# A helical minibinder against arsenate reductase

The target is an arsenate reductase from Flavobacteriales, possibly a single domain of the full protein. Its binding site is a hydrophobic patch formed largely by leucines of the C-terminal helix, with charged and polar side chains around the rim.

Target sequence: MELKSKQYSLLHNPRCKTSREGLEFLKSKRIEFDTILYLKNKLSKREIEILIDKSGLKPINLIRKQEKIWKELFEPKLLSKNEIIQAIFDHPKLMQRPFFISKTKAILANPPEECLKILLH

The starting design, an 81-residue minibinder: NQEERRDQHDRMMIIMDYLEQRNRRQPSPAVARAIRDARRYDAAYRKSARLKAAGLEFEDITDADLDEEFRRLAREAQAVL

Folding the sequences together gives this model.
Amino acid sequence: MELKSKQYSLLHNPRCKTSREGLEFLKSKRIEFDTILYLKNKLSKREIEILIDKSGLKPINLIRKQEKIWKELFEPKLLSKNEIIQAIFDHPKLMQRPFFISKTKAILANPPEECLKILLH
Amino acid sequence: NQEERRDQHDRMMIIMDYLEQRNRRQPSPAVARAIRDARRYDAAYRKSARLKAAGLEFEDITDADLDEEFRRLAREAQAVL
Repeated sequence: MELKSKQYSLLHNPRCKTSREGLEFLKSKRIEFDTILYLKNKLSKREIEILIDKSGLKPINLIRKQEKIWKELFEPKLLSKNEIIQAIFDHPKLMQRPFFISKTKAILANPPEECLKILLH
Repeated sequence: NQEERRDQHDRMMIIMDYLEQRNRRQPSPAVARAIRDARRYDAAYRKSARLKAAGLEFEDITDADLDEEFRRLAREAQAVL
């Protein structure tokens, strides 16, 4: 596994307009970052847990609740944090995107300018 | 350390550039205040860097002053972002 050479990373889905808008915004700001295509290079359960922790979001808020898979397999169940992690691990398309990540924080870059808050830490 | 202070300065300048662009489109007294304070910080940082390069580290602007100013500006910027 290659170590990341930059202090920021973007969890990106190129097929998602919102994710592309986040990428374009970050490029416009002269911020150096690595792009992680999490649908091709699957996040581990530990990495998903770290993402939740860095985001400060309630675990359920990392879920795209409009997804058919969510509605069919999980609604209306109340899932624990570990169950949310498992759901995202099994079905990465459920995860909100894009996330902009530093060593200590993760920000959902929607709208894109939200990512600038990460520079304050 | 100097590397950390350069990183802080670089990050604040990115934020200031964004706030300037936003303030031109949607003027706001709070954003204008944040920009003015960021420019003051930038001037202090640059003066400190020039003095250090000249070997003159005993001026009215210490590293502790720069660290405190960054923290204050970060809170101010957070409030308008």

On the target, Leu116, Leu119 and Leu120 form the middle of the site, and Phe25 and Ile31 extend it. Gln7, Lys29, Arg30, Glu113, Lys117 and His121 lie around them. The binder meets this surface with its first and third helices and its terminal Leu81.

All structures and binding effects described here are computed, and none has been measured. Each design is made from, and compared with, the best one so far, called the parent.

## The contact face of the first helix

What happens when Y18R exchanges an aromatic ring on the binder's first helix for a positive charge? The design scores below the parent. Binder Tyr18 rests against target Phe25, Glu113 and Leu116, whereas the arginine version cannot be placed reliably on the target. Arginine might seem a good partner for Glu113, but a flexible, charged chain is probably a poor substitute for a ring beside phenylalanine and leucine.

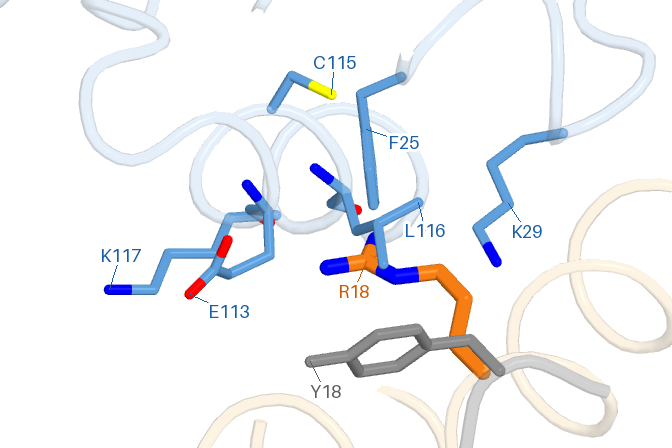
Y18R is laid onto the parent's pose, with the old side chain in gray, the new one in orange, and target residues including Phe25, Glu113 and Leu116 in blue. Each close-up shows one of several predicted models, with close polar atoms joined by dashes; the text follows the consensus of the predictions, so the two can differ.

How do D7S and R11F fare together, earlier in the same helix? The pair is predicted to destabilize the complex. In the parent, binder Asp7 hydrogen-bonds to target Gln7, while binder Arg11 lies against target Leu119 and hydrogen-bonds to its backbone. The mutant has no dependable bound arrangement. Phenylalanine could cover a leucine, but its side chain cannot donate that hydrogen bond, and serine may be too short to reach Gln7. Either mutation could be responsible.

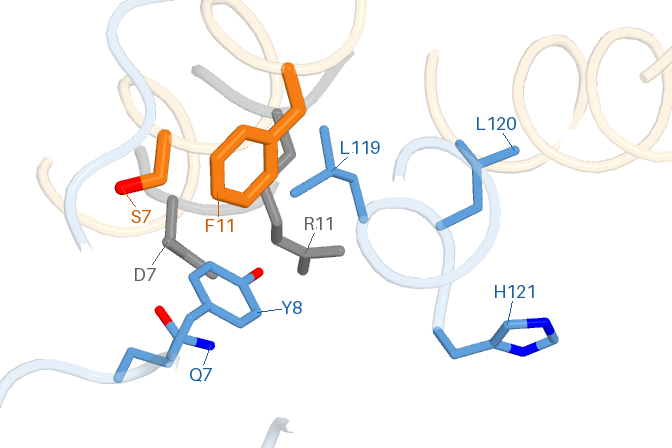
D7S and R11F are shown with target Gln7, Tyr8, Leu119, Leu120 and His121.

## The leucine patch and its rim

What if Q21E adds a negative charge to the first helix while Q78L makes the third more hydrophobic? This design scores above the parent, and both mutations are carried forward. Binder Gln21 makes a hydrogen bond to target Lys29, which becomes a salt bridge with Glu21. Binder Leu78 touches target Leu120 as the glutamine does, but offers it a wholly nonpolar side chain. Binder Ile15 also gains contact with target Leu116. Both mutations suit their neighbors chemically, and this comparison cannot divide the credit.

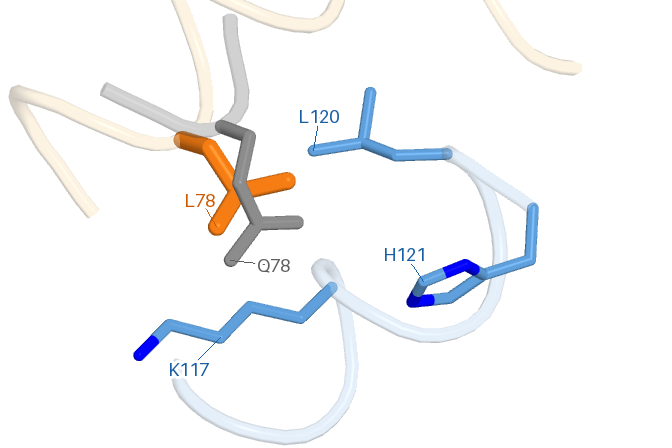
Q78L is shown beside target Lys117, Leu120 and His121.

Does trimming a single carbon with I15V make a difference? It is predicted to stabilize the complex, and this design becomes the parent. Binder Ile15, on the first helix, touches target Leu116, Leu119 and Leu120, while valine keeps only Leu119 and Leu120. Binder Ala77 also loses its close contact with Leu120. Lost contacts hardly explain a gain, although the smaller side chain may let the helix settle more comfortably against the patch.

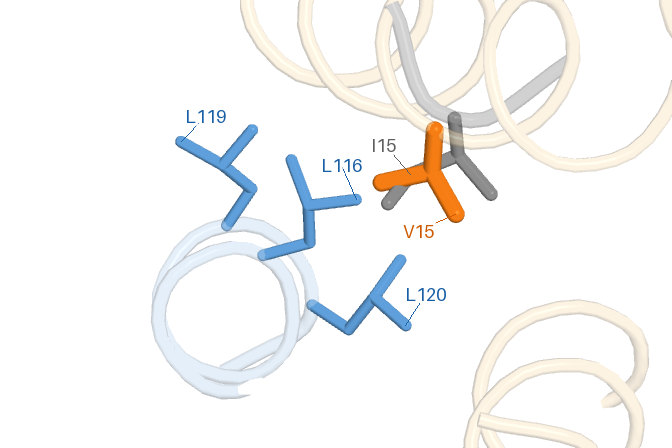
I15V faces target Leu116, Leu119 and Leu120.

Suppose I14Y and V15F put aromatic rings in this part of the helix: what follows? The design scores far below the parent. Binder Ile14 normally fits against target Ile31 and Leu119, and binder Val15 against Leu119 and Leu120. With both rings present, no convincing complex emerges. The side chains are still largely hydrophobic, so size and shape are the likely trouble, though either ring could be the cause.

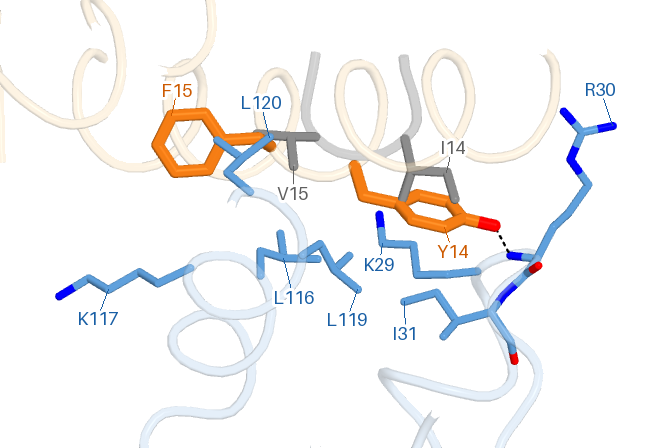
I14Y and V15F appear among target residues including Ile31, Leu116, Leu119 and Leu120.

What comes of pairing D10W on the first helix with L78Q, which restores glutamine on the third? The design scores about level with the parent, which is retained. Binder Asp10 has no stable target partner, and Trp10 only grazes target Arg30. Binder Leu78 touches both Lys117 and Leu120 of the target in this parent; Gln78 keeps only Lys117, while binder Ala77 regains contact with Leu120. The changes may offset each other, or leucine at position 78 may contribute only modestly.

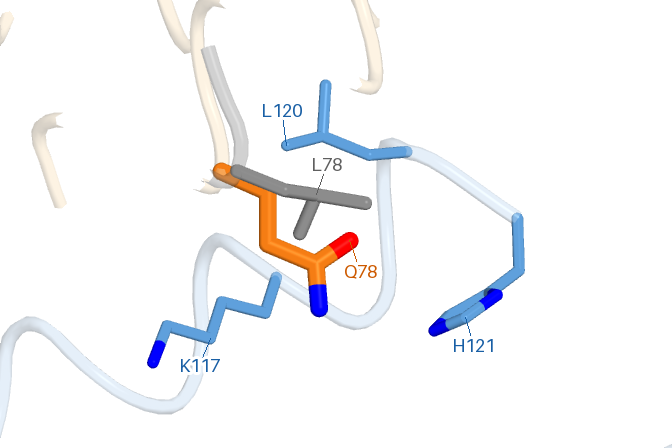
L78Q is shown next to target Lys117, Leu120 and His121.

How does the first helix respond to I14W alone? This mutation is predicted to destabilize the complex severely. Binder Ile14 sits against target Ile31 and Leu119, and with tryptophan there the binder's placement becomes uncertain. Here the effect belongs to position 14 alone. Taken with the earlier tyrosine design, it suggests a space that accepts a compact, branched side chain and has little room for a ring.

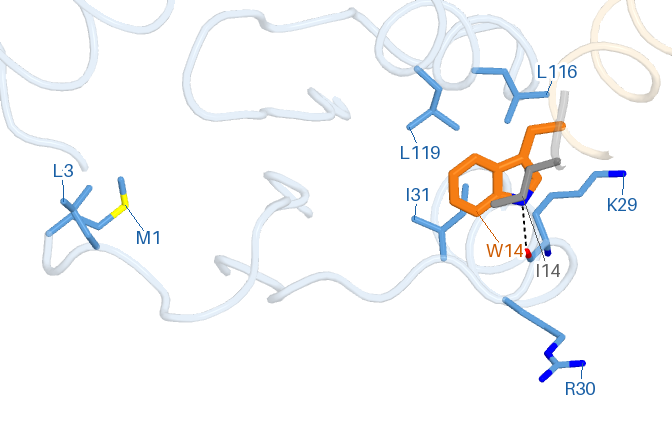
I14W is shown with target residues including Lys29, Arg30, Ile31 and Leu119.

## The third helix beside target Leu120

What does a small hydroxyl group do when A77S adds it to the third helix? Predicted stability is essentially unchanged, and the parent keeps its alanine. Binder Ala77 only brushes target Leu120, and serine does the same. The position seems peripheral enough that a small polar group neither finds a partner nor pays much for burial.

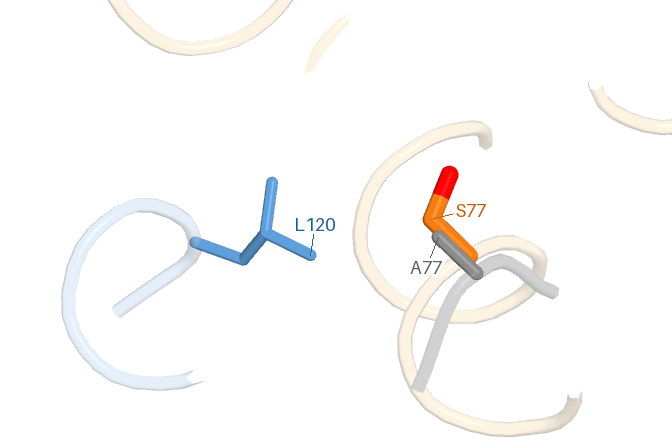
A77S lies near target Leu120.

And what about A74K, one turn earlier? It scores below the parent. Binder Ala74 nestles against target Leu120, and lysine preserves that contact while adding a hydrogen bond to the leucine's backbone. The contacts alone therefore do not explain the decline. Confining a long side chain and partly stripping water from its charge may cost more than the new bond returns.

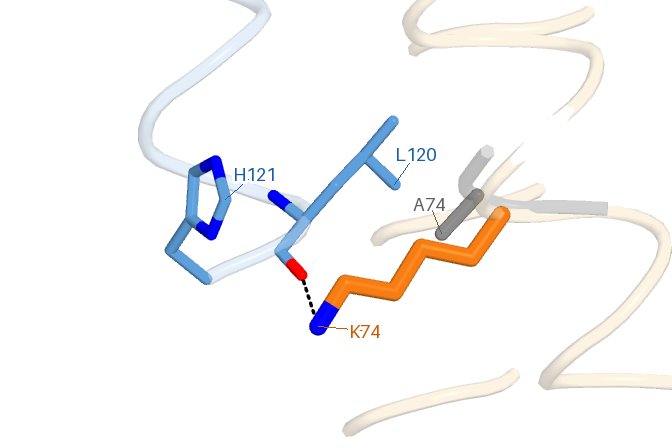
A74K is shown with target Leu120 and His121.

## Polar and aromatic groups along the first helix

What happens when D7L and E21I replace two acidic side chains with hydrophobic ones? Together they are predicted to destabilize the complex greatly. In the current parent, binder Asp7 no longer has a steady partner, and binder Glu21 only just reaches target Lys29. Neither replacement makes a lasting contact. Elsewhere, Lys29 loses contact with binder Tyr18 and meets binder Ile14, while binder Ala74 parts from target Leu120. Such faint direct contacts do not account for so large a loss; a shift in the binder's seating, or weaker attraction to the basic rim, may contribute.

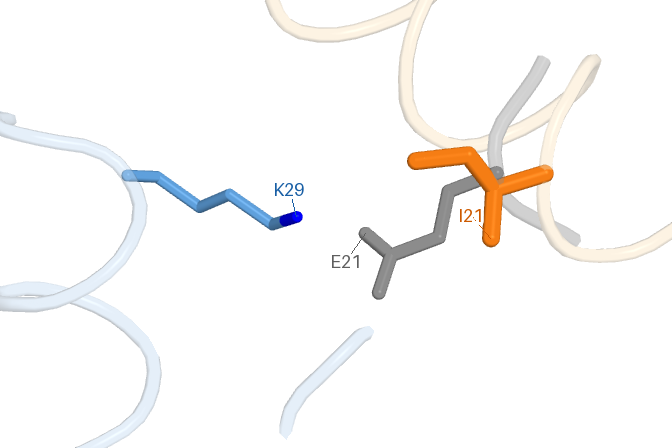
E21I is shown beside target Lys29.

Does Y18R behave differently now that the parent carries Val15, Glu21 and Leu78? It again scores below the parent, this time by a wide margin. Binder Tyr18 here contacts target Lys29 as well as Phe25, Glu113 and Leu116, and arginine once more leaves the binder without a well-defined position. A loss in both backgrounds strengthens the inference that this surface prefers a broad, uncharged ring.

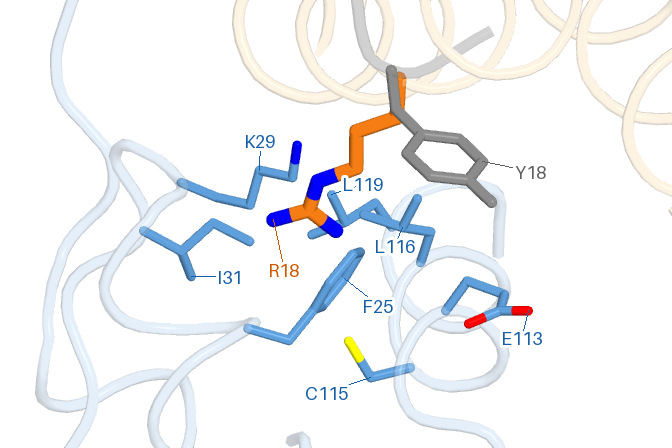
Y18R is overlaid on the parent's pose among target residues including Phe25, Lys29, Glu113 and Leu116.

What does reversing a charge with R11E do? The design falls far below the parent. Binder Arg11 lies along target Leu119 and, in this parent, hydrogen-bonds to the backbone of both Leu119 and His121. The glutamate version yields no trustworthy bound structure. Arginine is well suited to the exposed carbonyl oxygens at the end of a helix, whereas glutamate is shorter, cannot donate those bonds and would probably be repelled there.

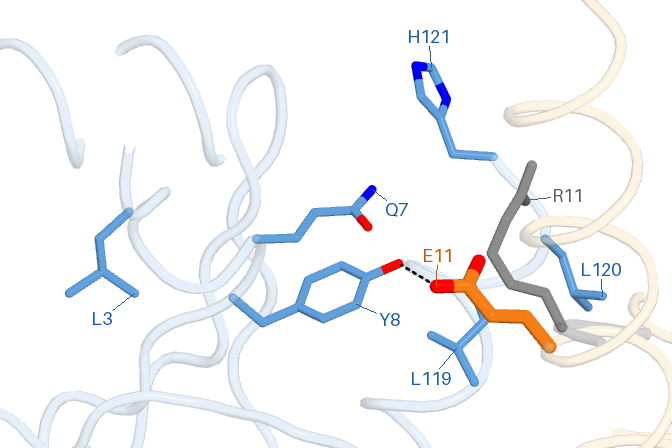
R11E is shown with target residues including Gln7, Tyr8, Leu119 and His121.

## Around and behind the contact face

How does D10G fare, removing a side chain from the first helix altogether? It is predicted to destabilize the complex sharply. Binder Asp10 makes no persistent contact with the target, yet the glycine design cannot be positioned with any certainty. The explanation may lie within the binder, since glycine makes a backbone flexible and tends to weaken helices. That would fit the earlier tolerance of tryptophan here alongside L78Q, which suggests that the negative charge itself is dispensable.

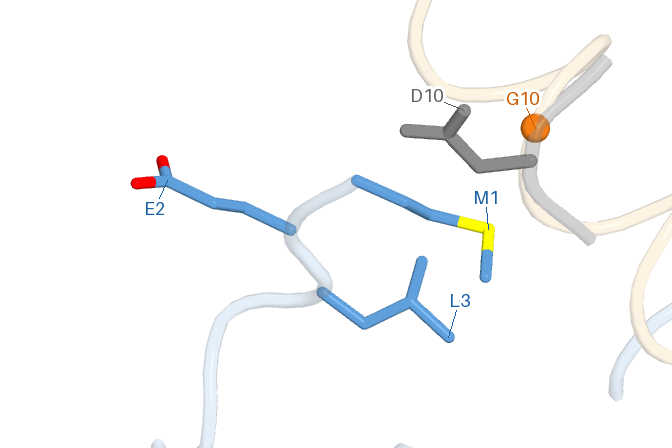
D10G is laid onto the parent's pose near target Met1, Glu2 and Leu3.

What about glycine in a binder loop, through I61G? This design scores below the parent. Neither Ile61 nor its replacement engages the target, so the interface contacts offer no explanation. The isoleucine may help organize the binder's own fold, and a looser loop could hold the helices less precisely.

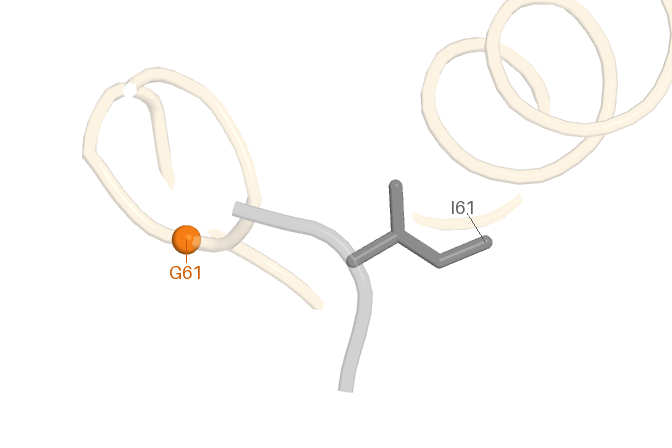
I61G is shown with the parent binder laid onto the new pose and no target residue close enough to draw.

What follows when E20R reverses a charge on the first helix? The mutation is predicted to stabilize the complex and is carried forward. Neither Glu20 nor Arg20 of the binder holds a steady contact with the target, and binder Tyr18 loses its contact with target Lys29. The gain is not evident from these contacts. One possibility is that arginine steadies its own helix by replacing repulsion from binder Asp17, a turn away, with attraction.

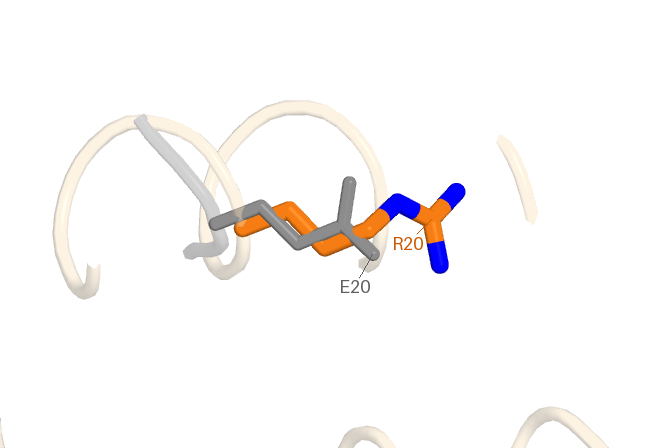
E20R is shown on the binder, with no target residue near enough to appear.

## The end of the third helix

How does the interface respond when A77Q and L78Y enlarge two neighboring side chains? The design scores far below the parent. Binder Ala77 skims target Leu120, and binder Leu78 rests on target Lys117 and Leu120; after the mutations, no reliable binding geometry is found. Crowding against the target's helix is a plausible cause, given that serine at 77 and glutamine at 78 are tolerated in other designs. Neither mutation is tested alone.

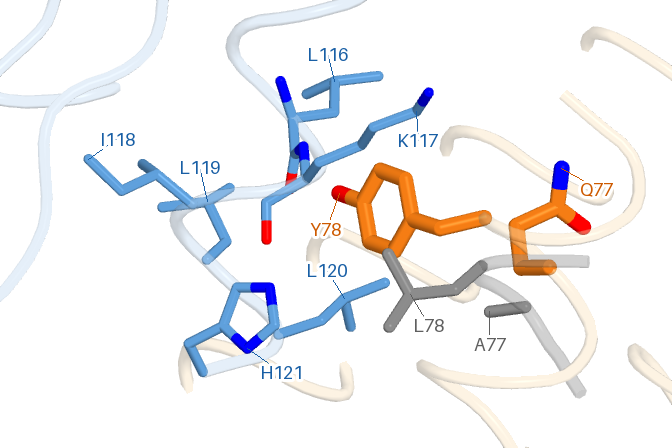
A77Q and L78Y are overlaid on the parent's pose beside target Leu116 through Leu120.

## The interface as a whole

The best design carries I15V, E20R, Q21E and Q78L. It scores far above the starting design, and its interface is predicted with confidence.

Its sequence: NQEERRDQHDRMMIVMDYLRERNRRQPSPAVARAIRDARRYDAAYRKSARLKAAGLEFEDITDADLDEEFRRLAREALAVL

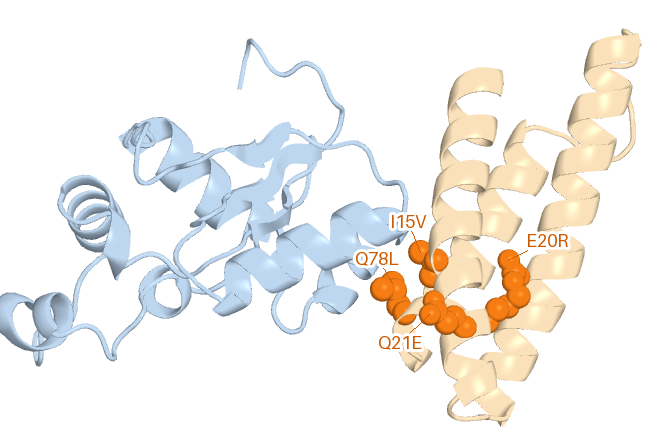
The whole final complex is shown with the target in pale blue, the binder in pale orange and the side chains that differ from the start as orange spheres.

What, then, does this target want from a binder? The predictions favor compact hydrophobic side chains over its leucine patch. Binder Ile14 covers target Ile31 and Leu119, and binder Val15, preferred to isoleucine, covers Leu119 and Leu120. Binder Met12, Phe70, Ala74 and Leu78 also gather around target Leu120, while binder Leu81 meets target Leu116 and Lys117. Of these, Met12, Phe70 and Leu81 are never varied, so their importance is untested.

Beside the patch, the predictions favor tyrosine at binder position 18, against target Phe25, Glu113 and Leu116, and arginine at position 11, donating hydrogen bonds to the backbone of target Leu119 and His121. Acidic side chains appear to suit the basic rim: binder Asp17 forms a salt bridge with target Arg30 in the final model, although the bridge from binder Glu21 to target Lys29 does not persist. Away from direct contact, arginine is favored over glutamate at binder position 20.

The predictions argue against aromatic bulk at binder position 14, lysine at 74, arginine at 18 and glutamate at 11. With less certainty about the individual mutations, they also disfavor a ring at 15, larger side chains at 77 and 78 together, and hydrophobic replacements for both Asp7 and Glu21. Glycine at 10 or 61 is disfavored too, probably because the contact residues need a firm scaffold behind them.